# Reading a nanobody interface on a cis-CaaD-like tautomerase domain, one mutation at a time

The target is the tautomerase cis-CaaD-like domain-containing protein from an Acidimicrobiaceae bacterium; the sequence may be one domain of it. The binder is a nanobody, a single antibody domain that reaches its target mostly through three loops, CDR1, CDR2 and CDR3. Residues are numbered sequentially along each chain as shown, not by an antibody scheme.

Target sequence: MPFYHAIVRPEVLAPADREALSKDVTNVHCDVTGAPRTFVHVLYTVDDANRLPDDIDVLYRANIRSGRTTEQKAELTTRLQNATAERTSASASRVAIHIEETEASFVMEGGSLLPEPGSPEEEAWKALDT

Starting nanobody: QVQLQESGGGLVQAGGSLRLSCTTSGLTINEAVISWFRQAPGEEREFVGAIEYILGDTDYADSVKGRFTISRDNAKNTFYLQMNSLKTEDTAVYYCAASTVISNYRAEDYDYWGQGTQVTVSS

The predicted pose of the binder on its target:
Amino acid sequence: MPFYHAIVRPEVLAPADREALSKDVTNVHCDVTGAPRTFVHVLYTVDDANRLPDDIDVLYRANIRSGRTTEQKAELTTRLQNATAERTSASASRVAIHIEETEASFVMEGGSLLPEPGSPEEEAWKALDT
Amino acid sequence: QVQLQESGGGLVQAGGSLRLSCTTSGLTINEAVISWFRQAPGEEREFVGAIEYILGDTDYADSVKGRFTISRDNAKNTFYLQMNSLKTEDTAVYYCAASTVISNYRAEDYDYWGQGTQVTVSS
Repeated sequence: MPFYHAIVRPEVLAPADREALSKDVTNVHCDVTGAPRTFVHVLYTVDDANRLPDDIDVLYRANIRSGRTTEQKAELTTRLQNATAERTSASASRVAIHIEETEASFVMEGGSLLPEPGSPEEEAWKALDT
Repeated sequence: QVQLQESGGGLVQAGGSLRLSCTTSGLTINEAVISWFRQAPGEEREFVGAIEYILGDTDYADSVKGRFTISRDNAKNTFYLQMNSLKTEDTAVYYCAASTVISNYRAEDYDYWGQGTQVTVSS
């Protein structure tokens, strides 16, 4: 965790470009939060059912730990919008980010409890970045 | 700036129906959720239901599921709470609220609130 589910309008992002965008999403998340890169997940779905409104090309459903600051969430949003605009045919104004917060106590990774943001355990967890 | 205003409250008999409106201005794609809360005298604000701003998926508190429905009219920038099969325990001030965050629907996570509209359900 975190988990970014990108719902993408058809033809906005070529499948071949998912790797580059996923690296950008991972870098933004890690720069803003200090999380290790290896725990950032990006899932893609194509909006074949045409559920996105006409003025949105990409929606991220971002599941992140509770305890991020308002400033961190705003920076995450702005930087994801910009990074997505660089990798897709979408402009930043057509990229939405909806954040879902989950308490670390409800999350297990590799059989271990996810640390609380700002805890001593988090510093050890951050050191796992490779 | 996000502004929210509720309307449509009033007195209704148990078993009856009422539709509340939440008229909005200044919402952006960064708002994730529009929600209804209610507060009875001496109680904390209680989550009633939510609608995701972009995809329109809805979620409801167990106490109202099957009786209350949230919908929207984009042309009027308005969200509705349709309340059916009303019970006296539904008596409260109803608020609409907006947040950039979807979580456990805690009132403290909502940045923008309407003024509230009174709903009174008589037996």

The structures here are models, and each verdict on binding is likewise computed from a model; nothing has been measured.

In the starting design, all three loops touch the target. In CDR1, I29 packs on the target's I56 and A96, the backbones of I29 and E31 hydrogen-bond to H98, and A32 packs on H98. In CDR2, I54 lies on P53, L59 and H98, while L55 covers R51, L52 and L59. Two acids flank them: E52 forms a salt bridge with the target's R61, and D57 forms one with R51. In CDR3, V101 packs on the target's E101, and I102 pairs backbone to backbone with I99. The site is therefore mixed: nonpolar patches, two arginines, and a strand edge ending in the acids E100 and E101.

Each round applies one or more mutations to the running best, the strongest design by prediction up to that point. A variant replaces it only if it is predicted to do better.

1. The thing to know about I to W at position 29 with E to V at position 31 is that the pair is predicted to strengthen the interaction with the target. Both residues are in CDR1. I29 packed on the target's I56 and A96; W29 packs on P53, D55 and I56, and its side chain hydrogen-bonds to D55. The backbone bonds from positions 29 and 31 to H98 both survive, and the binder's N30 gains a side-chain hydrogen bond to the backbone of I97. Tryptophan's large aromatic surface probably helps, though the two mutations are not separated. Both are carried forward.

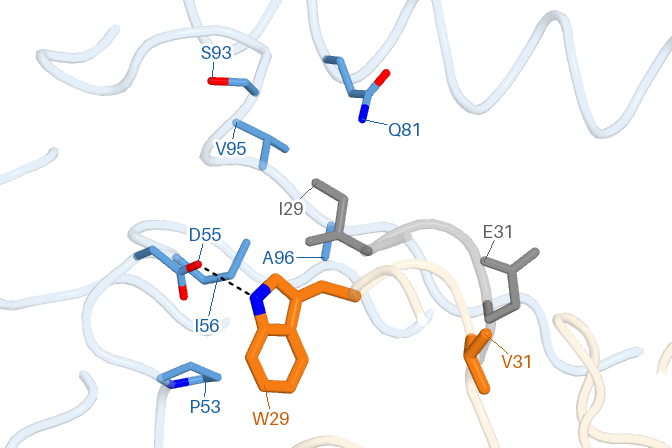
Close-up of I to W at position 29 and E to V at position 31, with the old side chains in gray, the new ones in orange and target residues in blue, among them P53, D55, I56 and A96. Each close-up shows one of several predicted models, with close polar atoms joined by dashes; the text follows the consensus of the predictions, so the two can differ.

2. The variant with W to I at position 29, V to L at position 101 and I to L at position 102 was built from the running best. Toward the target, it is predicted to be the stronger binder. I29 returns to packing on I56 and A96, giving up tryptophan's contacts with P53 and D55 but keeping the backbone bond to H98. In CDR3, position 101 moves from packing on the target's E101 to packing on I99. L102 now packs on R61, H98 and E100, where I102 packed only on E100, and it keeps its backbone pairing with I99. The broader leucine contacts in CDR3 may outweigh what tryptophan gave up. All three mutations stay.

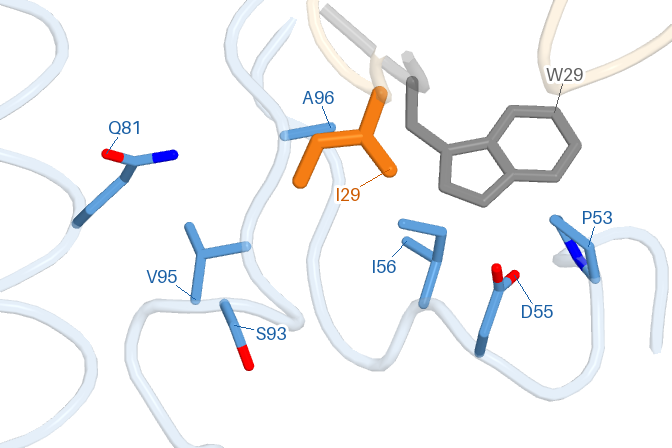
Close-up of W to I at position 29, with target residues including P53, D55, I56 and A96.

3. Once L to Q at position 101 and S to K at position 103 are introduced, the interaction between this binder and the target is predicted to weaken severely. Both positions are in CDR3. L101 packed on the target's I99; Q101 makes only light contact with K73, I99 and E101. S103 had no lasting contact, and K103 merely grazes E100, despite the opposite charges. The likely cost is at position 101, where a polar side chain replaces a nonpolar one against I99. The running best keeps L101 and S103.

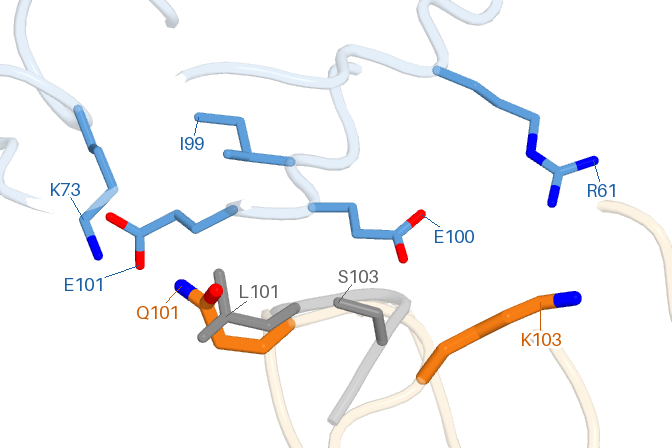
Close-up of L to Q at position 101 and S to K at position 103, with target residues including K73, I99, E100 and E101.

4. The substitution of I to R at position 54 together with L to V at position 101 is predicted to reduce affinity for the target by a large margin. In the running best, I54 in CDR2 packs on the target's P53, I56, L59 and H98, and L101 in CDR3 packs on I99. The model of the variant does not settle on a reliable placement, so its new contacts cannot be read. A plausible reason is that arginine brings a charge to a largely nonpolar patch, but the smaller V101 came with it and the blame cannot be divided. The running best is unchanged.

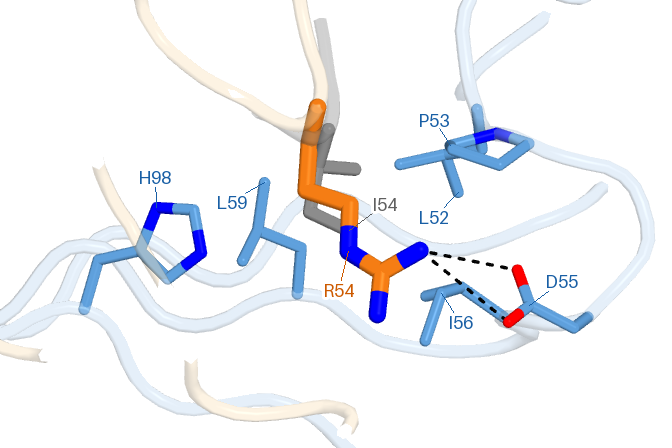
Close-up of I to R at position 54, with target residues including P53, I56, L59 and H98.

5. Variant I to T at position 54 with L to I at position 55; predicted target affinity versus the running best: far lower. These neighbors sit in CDR2. I54 covered P53, I56, L59 and H98, while L55 packed on R51 and L59 and hydrogen-bonded to R51 through its backbone. No dependable arrangement emerges for the variant, so these are contacts put at risk rather than losses seen directly. Threonine offers less nonpolar surface than isoleucine, which may matter here. L55I keeps a nonpolar side chain, and its own effect remains unknown. Neither mutation is kept.

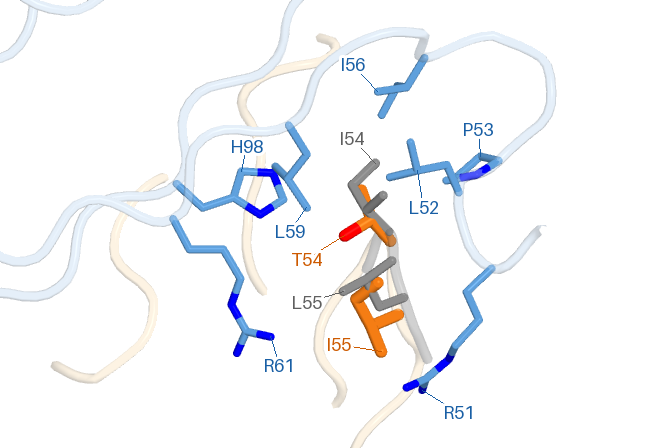
Close-up of I to T at position 54 and L to I at position 55, with target residues including R51, P53, L59 and H98.

6. The thing to know about N to L at position 30, L to T at position 55 and L to S at position 101 is that together they are predicted to weaken the interaction with the target greatly. They touch all three loops. The side chain of N30 hydrogen-bonded to the backbone of I97, L55 packed on R51 and L59, and L101 packed on I99. The variant's position on the target is too uncertain to show what replaces these contacts. Two leucines give way to smaller, more polar residues, a likely loss of nonpolar contact, but no single mutation can be held responsible. The running best stands.

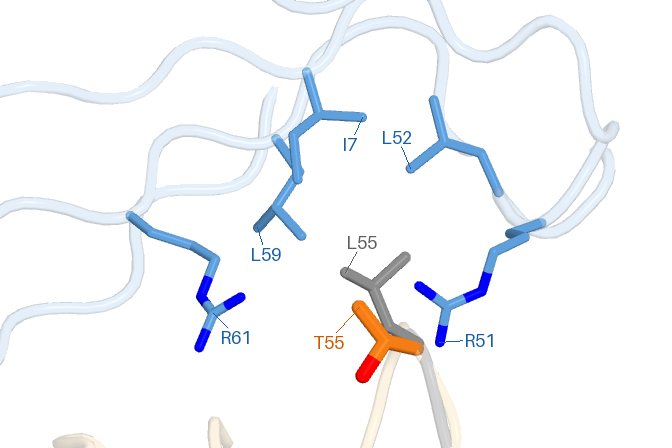
Close-up of L to T at position 55, with the variant laid onto the earlier design's pose and target residues including R51, L52 and L59.

7. The variant with L to T at position 55, D to F at position 57 and L to I at position 102 was built from the running best. Toward the target, it is predicted to be much the weaker binder. L55 had packed on R51 and L59, D57 had held R51 in a salt bridge, and L102 had packed on R61, H98 and E100 while pairing with I99. The model gives no trustworthy view of the new contacts. Phenylalanine has no charge to offer R51, so losing that salt bridge is a reasonable suspect, though only one of three changes. None is carried forward.

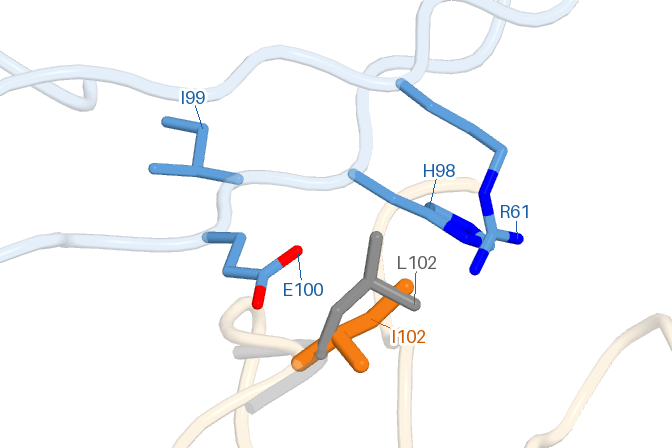
Close-up of L to I at position 102, with target residues R61, H98, I99 and E100.

8. Once I to W at position 29 and N to D at position 30 are introduced, the interaction between this binder and the target is predicted to persist essentially unaltered. W29 again packs on P53, D55 and I56 and hydrogen-bonds to D55, while contact with A96 goes and the backbone bond to H98 remains. D30 loses the side-chain bond to the backbone of I97 and only brushes H98. Gains at position 29 may offset the loss at position 30, but the pair does not isolate either effect. With no predicted advantage, the variant is set aside, and I29 and N30 remain.

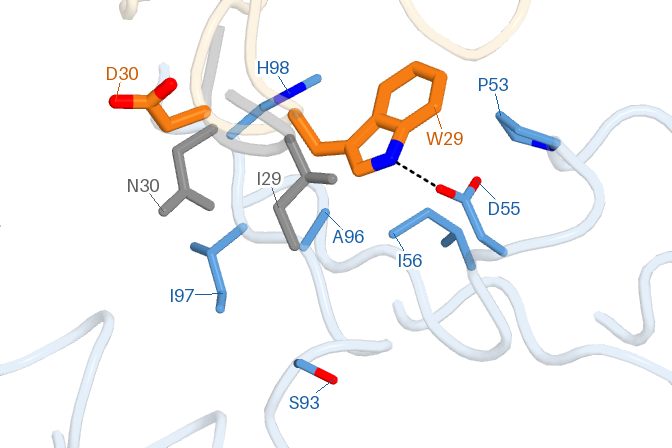
Close-up of I to W at position 29 and N to D at position 30, with target residues including P53, D55, I97 and H98.

9. The substitution of I to V at position 29, I to H at position 54 and T to R at position 100 is predicted to reduce affinity for the target by a large margin. I29 packed on I56 and A96, I54 covered P53, I56, L59 and H98, and T100 made only slight contact with I99. The modelled variant lacks a placement firm enough to interpret. Histidine is more polar than isoleucine and may suit the nonpolar patch under position 54 less well; the other two changes could also contribute. The running best keeps all three original residues.

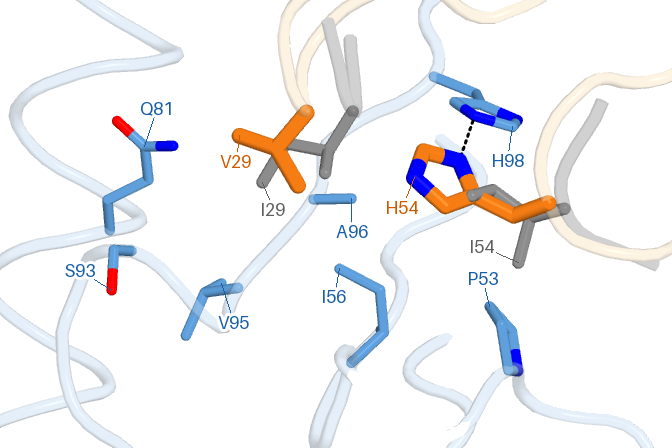
Close-up of I to H at position 54 and I to V at position 29, with target residues including P53, I56, A96 and H98.

10. Variant I to V at position 29 with L to E at position 102; predicted target affinity versus the running best: far lower. Position 29 had packed on I56 and A96, and its backbone had bonded to H98. L102 had packed on R61, H98 and E100, alongside its backbone pairing with I99. Where the altered side chains settle is unclear from the model. Glutamate would bring a negative charge near the target's E100, so repulsion is a fair inference, but the shorter V29 is also present. Both mutations are dropped.

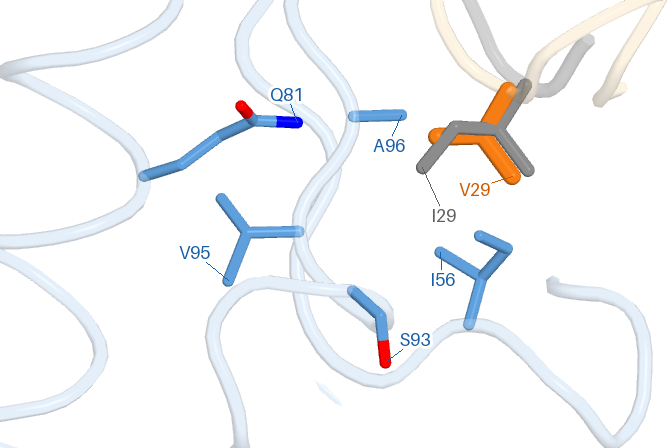
Close-up of I to V at position 29, with target residues including I56, V95 and A96.

11. The thing to know about N to S at position 30 with S to G at position 103 is that the pair is predicted to strengthen the interaction with the target. On paper the exchange looks unpromising: the side chain of N30 had hydrogen-bonded to the backbone of I97, whereas S30 only skims H98. In CDR3, position 103 goes from no steady contact to a faint one with E100. These contacts do not explain the gain, and neither mutation was tried alone. Both join the running best, a reminder that a listed hydrogen bond is not always worth its place.

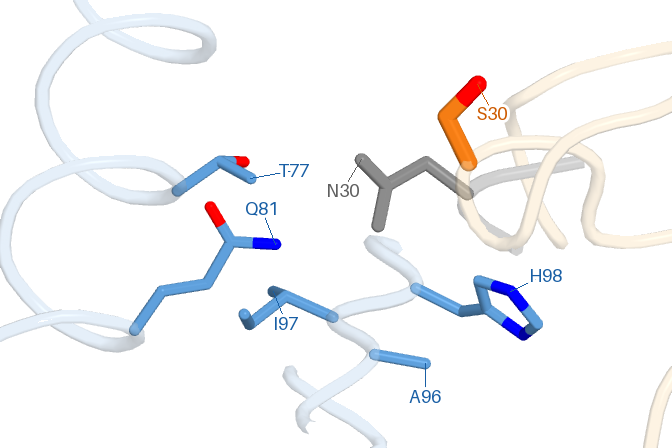
Close-up of N to S at position 30, with target residues including A96, I97 and H98.

12. The variant with I to L at position 29 and A to V at position 32 was built from the running best. Toward the target, it is predicted to be much the weaker binder. I29 packed on I56 and A96, and A32 packed on H98, both in CDR1. The resulting model is too unsure to reveal the replacement contacts. Every side chain involved is nonpolar, so polarity is not the issue; valine is larger than alanine and may crowd H98, although the reshaped side chain at position 29 could matter as well. I29 and A32 stay.

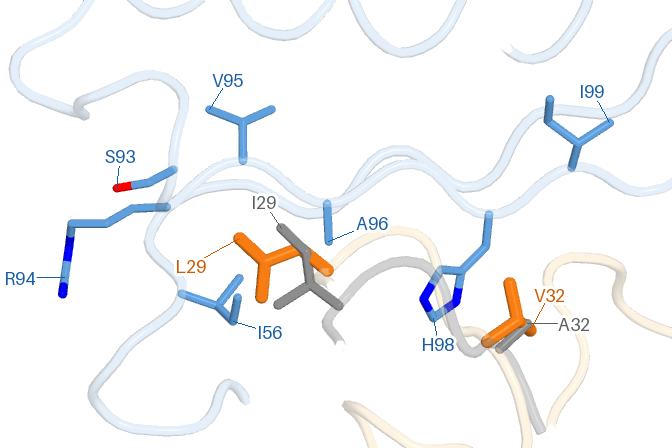
Close-up of I to L at position 29 and A to V at position 32, with target residues including I56, A96 and H98.

13. Once I to G at position 54 and T to L at position 100 are introduced, the interaction between this binder and the target is predicted to strengthen. I54 had packed on P53, L59 and H98; G54 makes only light contact there. L100 has no steady contact with the target. The gains appear next door: Y53 now packs on the target's P53, and I29 adds D55 and R94. Removing a bulky side chain may leave room for these neighbors, though the pair does not prove it. Both mutations are carried forward.

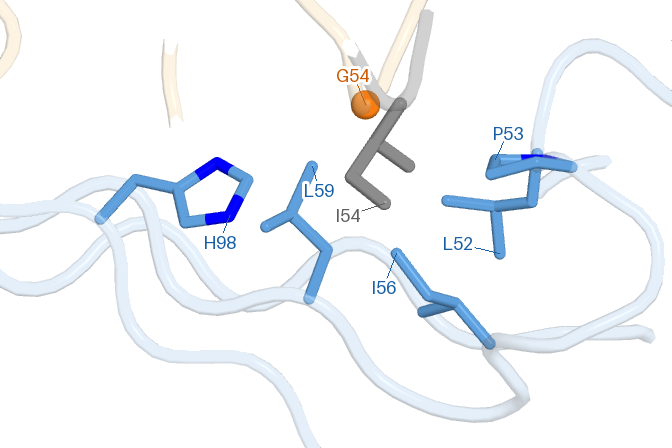
Close-up of I to G at position 54, with target residues including P53, I56, L59 and H98.

14. The substitution of Y to D at position 53 together with L to I at position 101 is predicted to reduce affinity for the target by a large margin. In the running best, Y53 packs on P53, D55 and I56 and hydrogen-bonds to D55, while L101 packs on I99. The variant's model cannot be trusted to show new contacts. An aspartate at position 53 would face the target's D55, and two negative charges there should repel, a likely contributor. The part played by I101 is not isolated. Y53 and L101 remain in the running best.

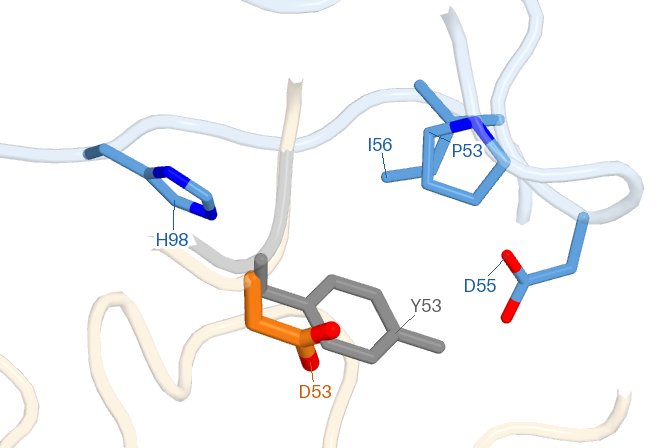
Close-up of Y to D at position 53, with target residues P53, D55, I56 and H98.

15. Variant I to W at position 29 with V to T at position 31; predicted target affinity versus the running best: far lower. W29 packs on P53, D55, I56 and A96, but contact with R94 and V95 goes. Both backbone bonds to H98 persist, including the one from T31, and D57 gains a salt bridge with R61. Meanwhile Y53 loses its packing on P53 and D55 and its hydrogen bond to D55. The bulky tryptophan may be displacing Y53, but the contacts only partly account for so large a drop. I29 and V31 are retained.

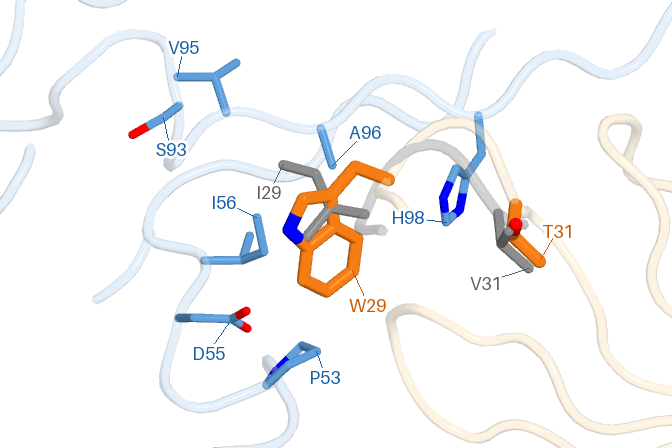
Close-up of I to W at position 29 and V to T at position 31, with target residues including P53, D55, I56 and H98.

16. The thing to know about I to K at position 29, L to M at position 55 and L to S at position 102 is that together they are predicted to weaken the interaction with the target greatly. K29 gains a salt bridge with D55, and D57 gains one with R61. M55 keeps most of the leucine's packing and its backbone bond to R51. S102 still pairs with I99 but no longer packs on R61, H98 or E100, and Y53 loses its contacts with D55. Serine's small, polar side chain is a likely weak point, and the new salt bridges evidently do not compensate. Nothing is carried forward.

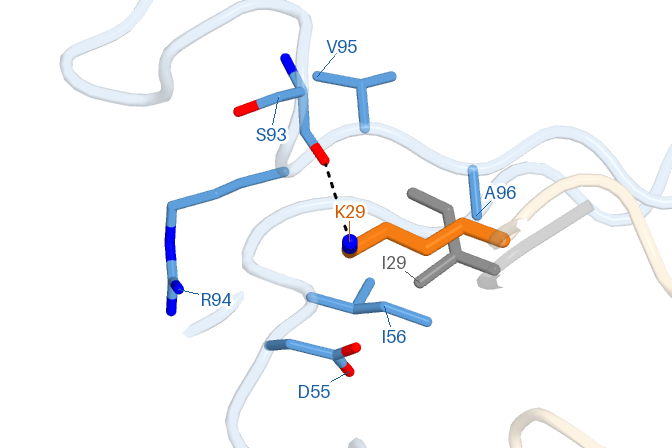
Close-up of I to K at position 29, with target residues including D55, I56, R94 and A96.

17. The variant with V to R at position 31, A to P at position 32 and L to Y at position 102 was built from the running best. Toward the target, it is predicted to be much the weaker binder. R31 loses the backbone bond to H98, and so does I29, which also stops packing on D55. P32 still packs on H98. Y102 keeps its pairing with I99 but packs only on E100, losing R61 and H98. Tyrosine is larger than leucine and may not fit as closely, though the CDR1 losses cannot be separated from it. New contacts from E52, D57 and L100 do not rescue the prediction, and the running best holds.

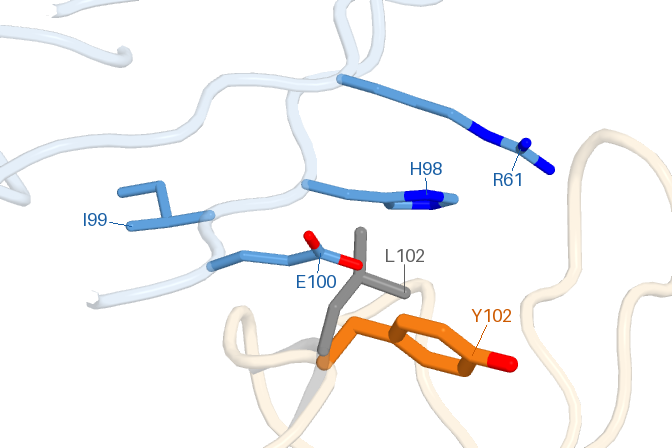
Close-up of L to Y at position 102, with target residues R61, H98, I99 and E100.

18. Once A to V at position 32 and L to T at position 101 are introduced, the interaction between this binder and the target is predicted to weaken severely. V32 still packs on H98, but T101 has no steady contact where L101 packed on I99. The backbones of I29 and V31 both lose their bonds to H98. L55 and D57 gain contacts with R61, and the binder's R72 reaches the backbone of R51. Threonine's smaller, more polar side chain probably serves I99 poorly, while V32 may have a share in the CDR1 losses. The running best is left as it was.

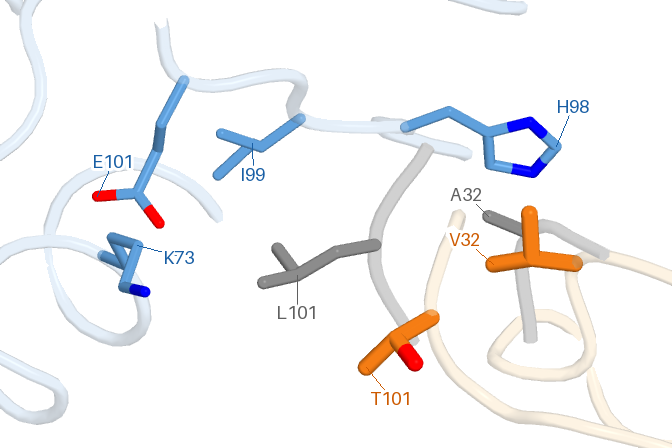
Close-up of A to V at position 32 and L to T at position 101, with target residues K73, H98, I99 and E101.

The overall best is the design that emerged from round 13, predicted to bind far better than the starting nanobody. It differs from the start by S30, V31, G54, L100, L101, L102 and G103.

Final nanobody: QVQLQESGGGLVQAGGSLRLSCTTSGLTISVAVISWFRQAPGEEREFVGAIEYGLGDTDYADSVKGRFTISRDNAKNTFYLQMNSLKTEDTAVYYCAASLLLGNYRAEDYDYWGQGTQVTVSS

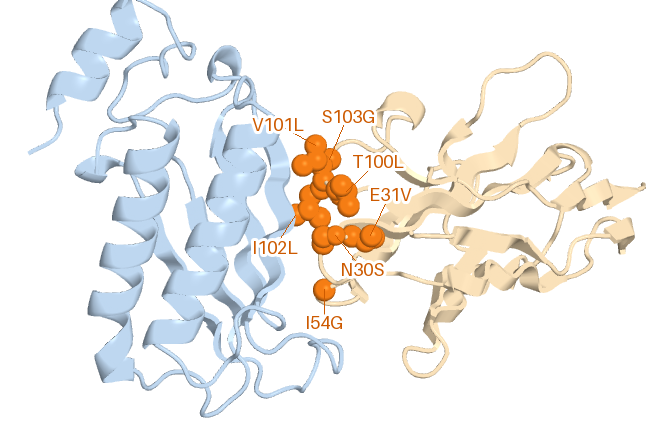
The whole final complex, with the target in pale blue, the binder in pale orange, and the side chains that differ from the start as orange spheres.

What does this target want from a binder? The predictions favor a nonpolar CDR1 anchored on H98. At position 29, isoleucine is the safest choice: valine, leucine and lysine all appeared in much weaker variants, and tryptophan's record is mixed. Position 31 favors valine over threonine or arginine, and position 32 favors small alanine, though every test there had company. Serine at position 30 arrived with a gain that its contacts do not explain.

In CDR2, the predictions favor tyrosine at position 53, against P53, D55 and I56, and leucine at position 55, against R51, L52 and L59. At position 54, glycine came with a gain, while arginine, threonine and histidine came with large losses. Acids at positions 52 and 57 suit the target's arginines R61 and R51; E52 was never changed, and D57 only once, in company.

In CDR3, leucine is favored at both 101 and 102, the first packing on I99, the second on R61, H98, I99 and E100. Polar replacements at either position fared badly, as did isoleucine and valine at 101 and isoleucine and tyrosine at 102, always alongside other mutations. Avoid adding acids near D55 or E100, and do not count on a new salt bridge to repay lost packing. Glycine at position 103 and leucine at position 100 came with gains, but neither has a strong contact to explain why.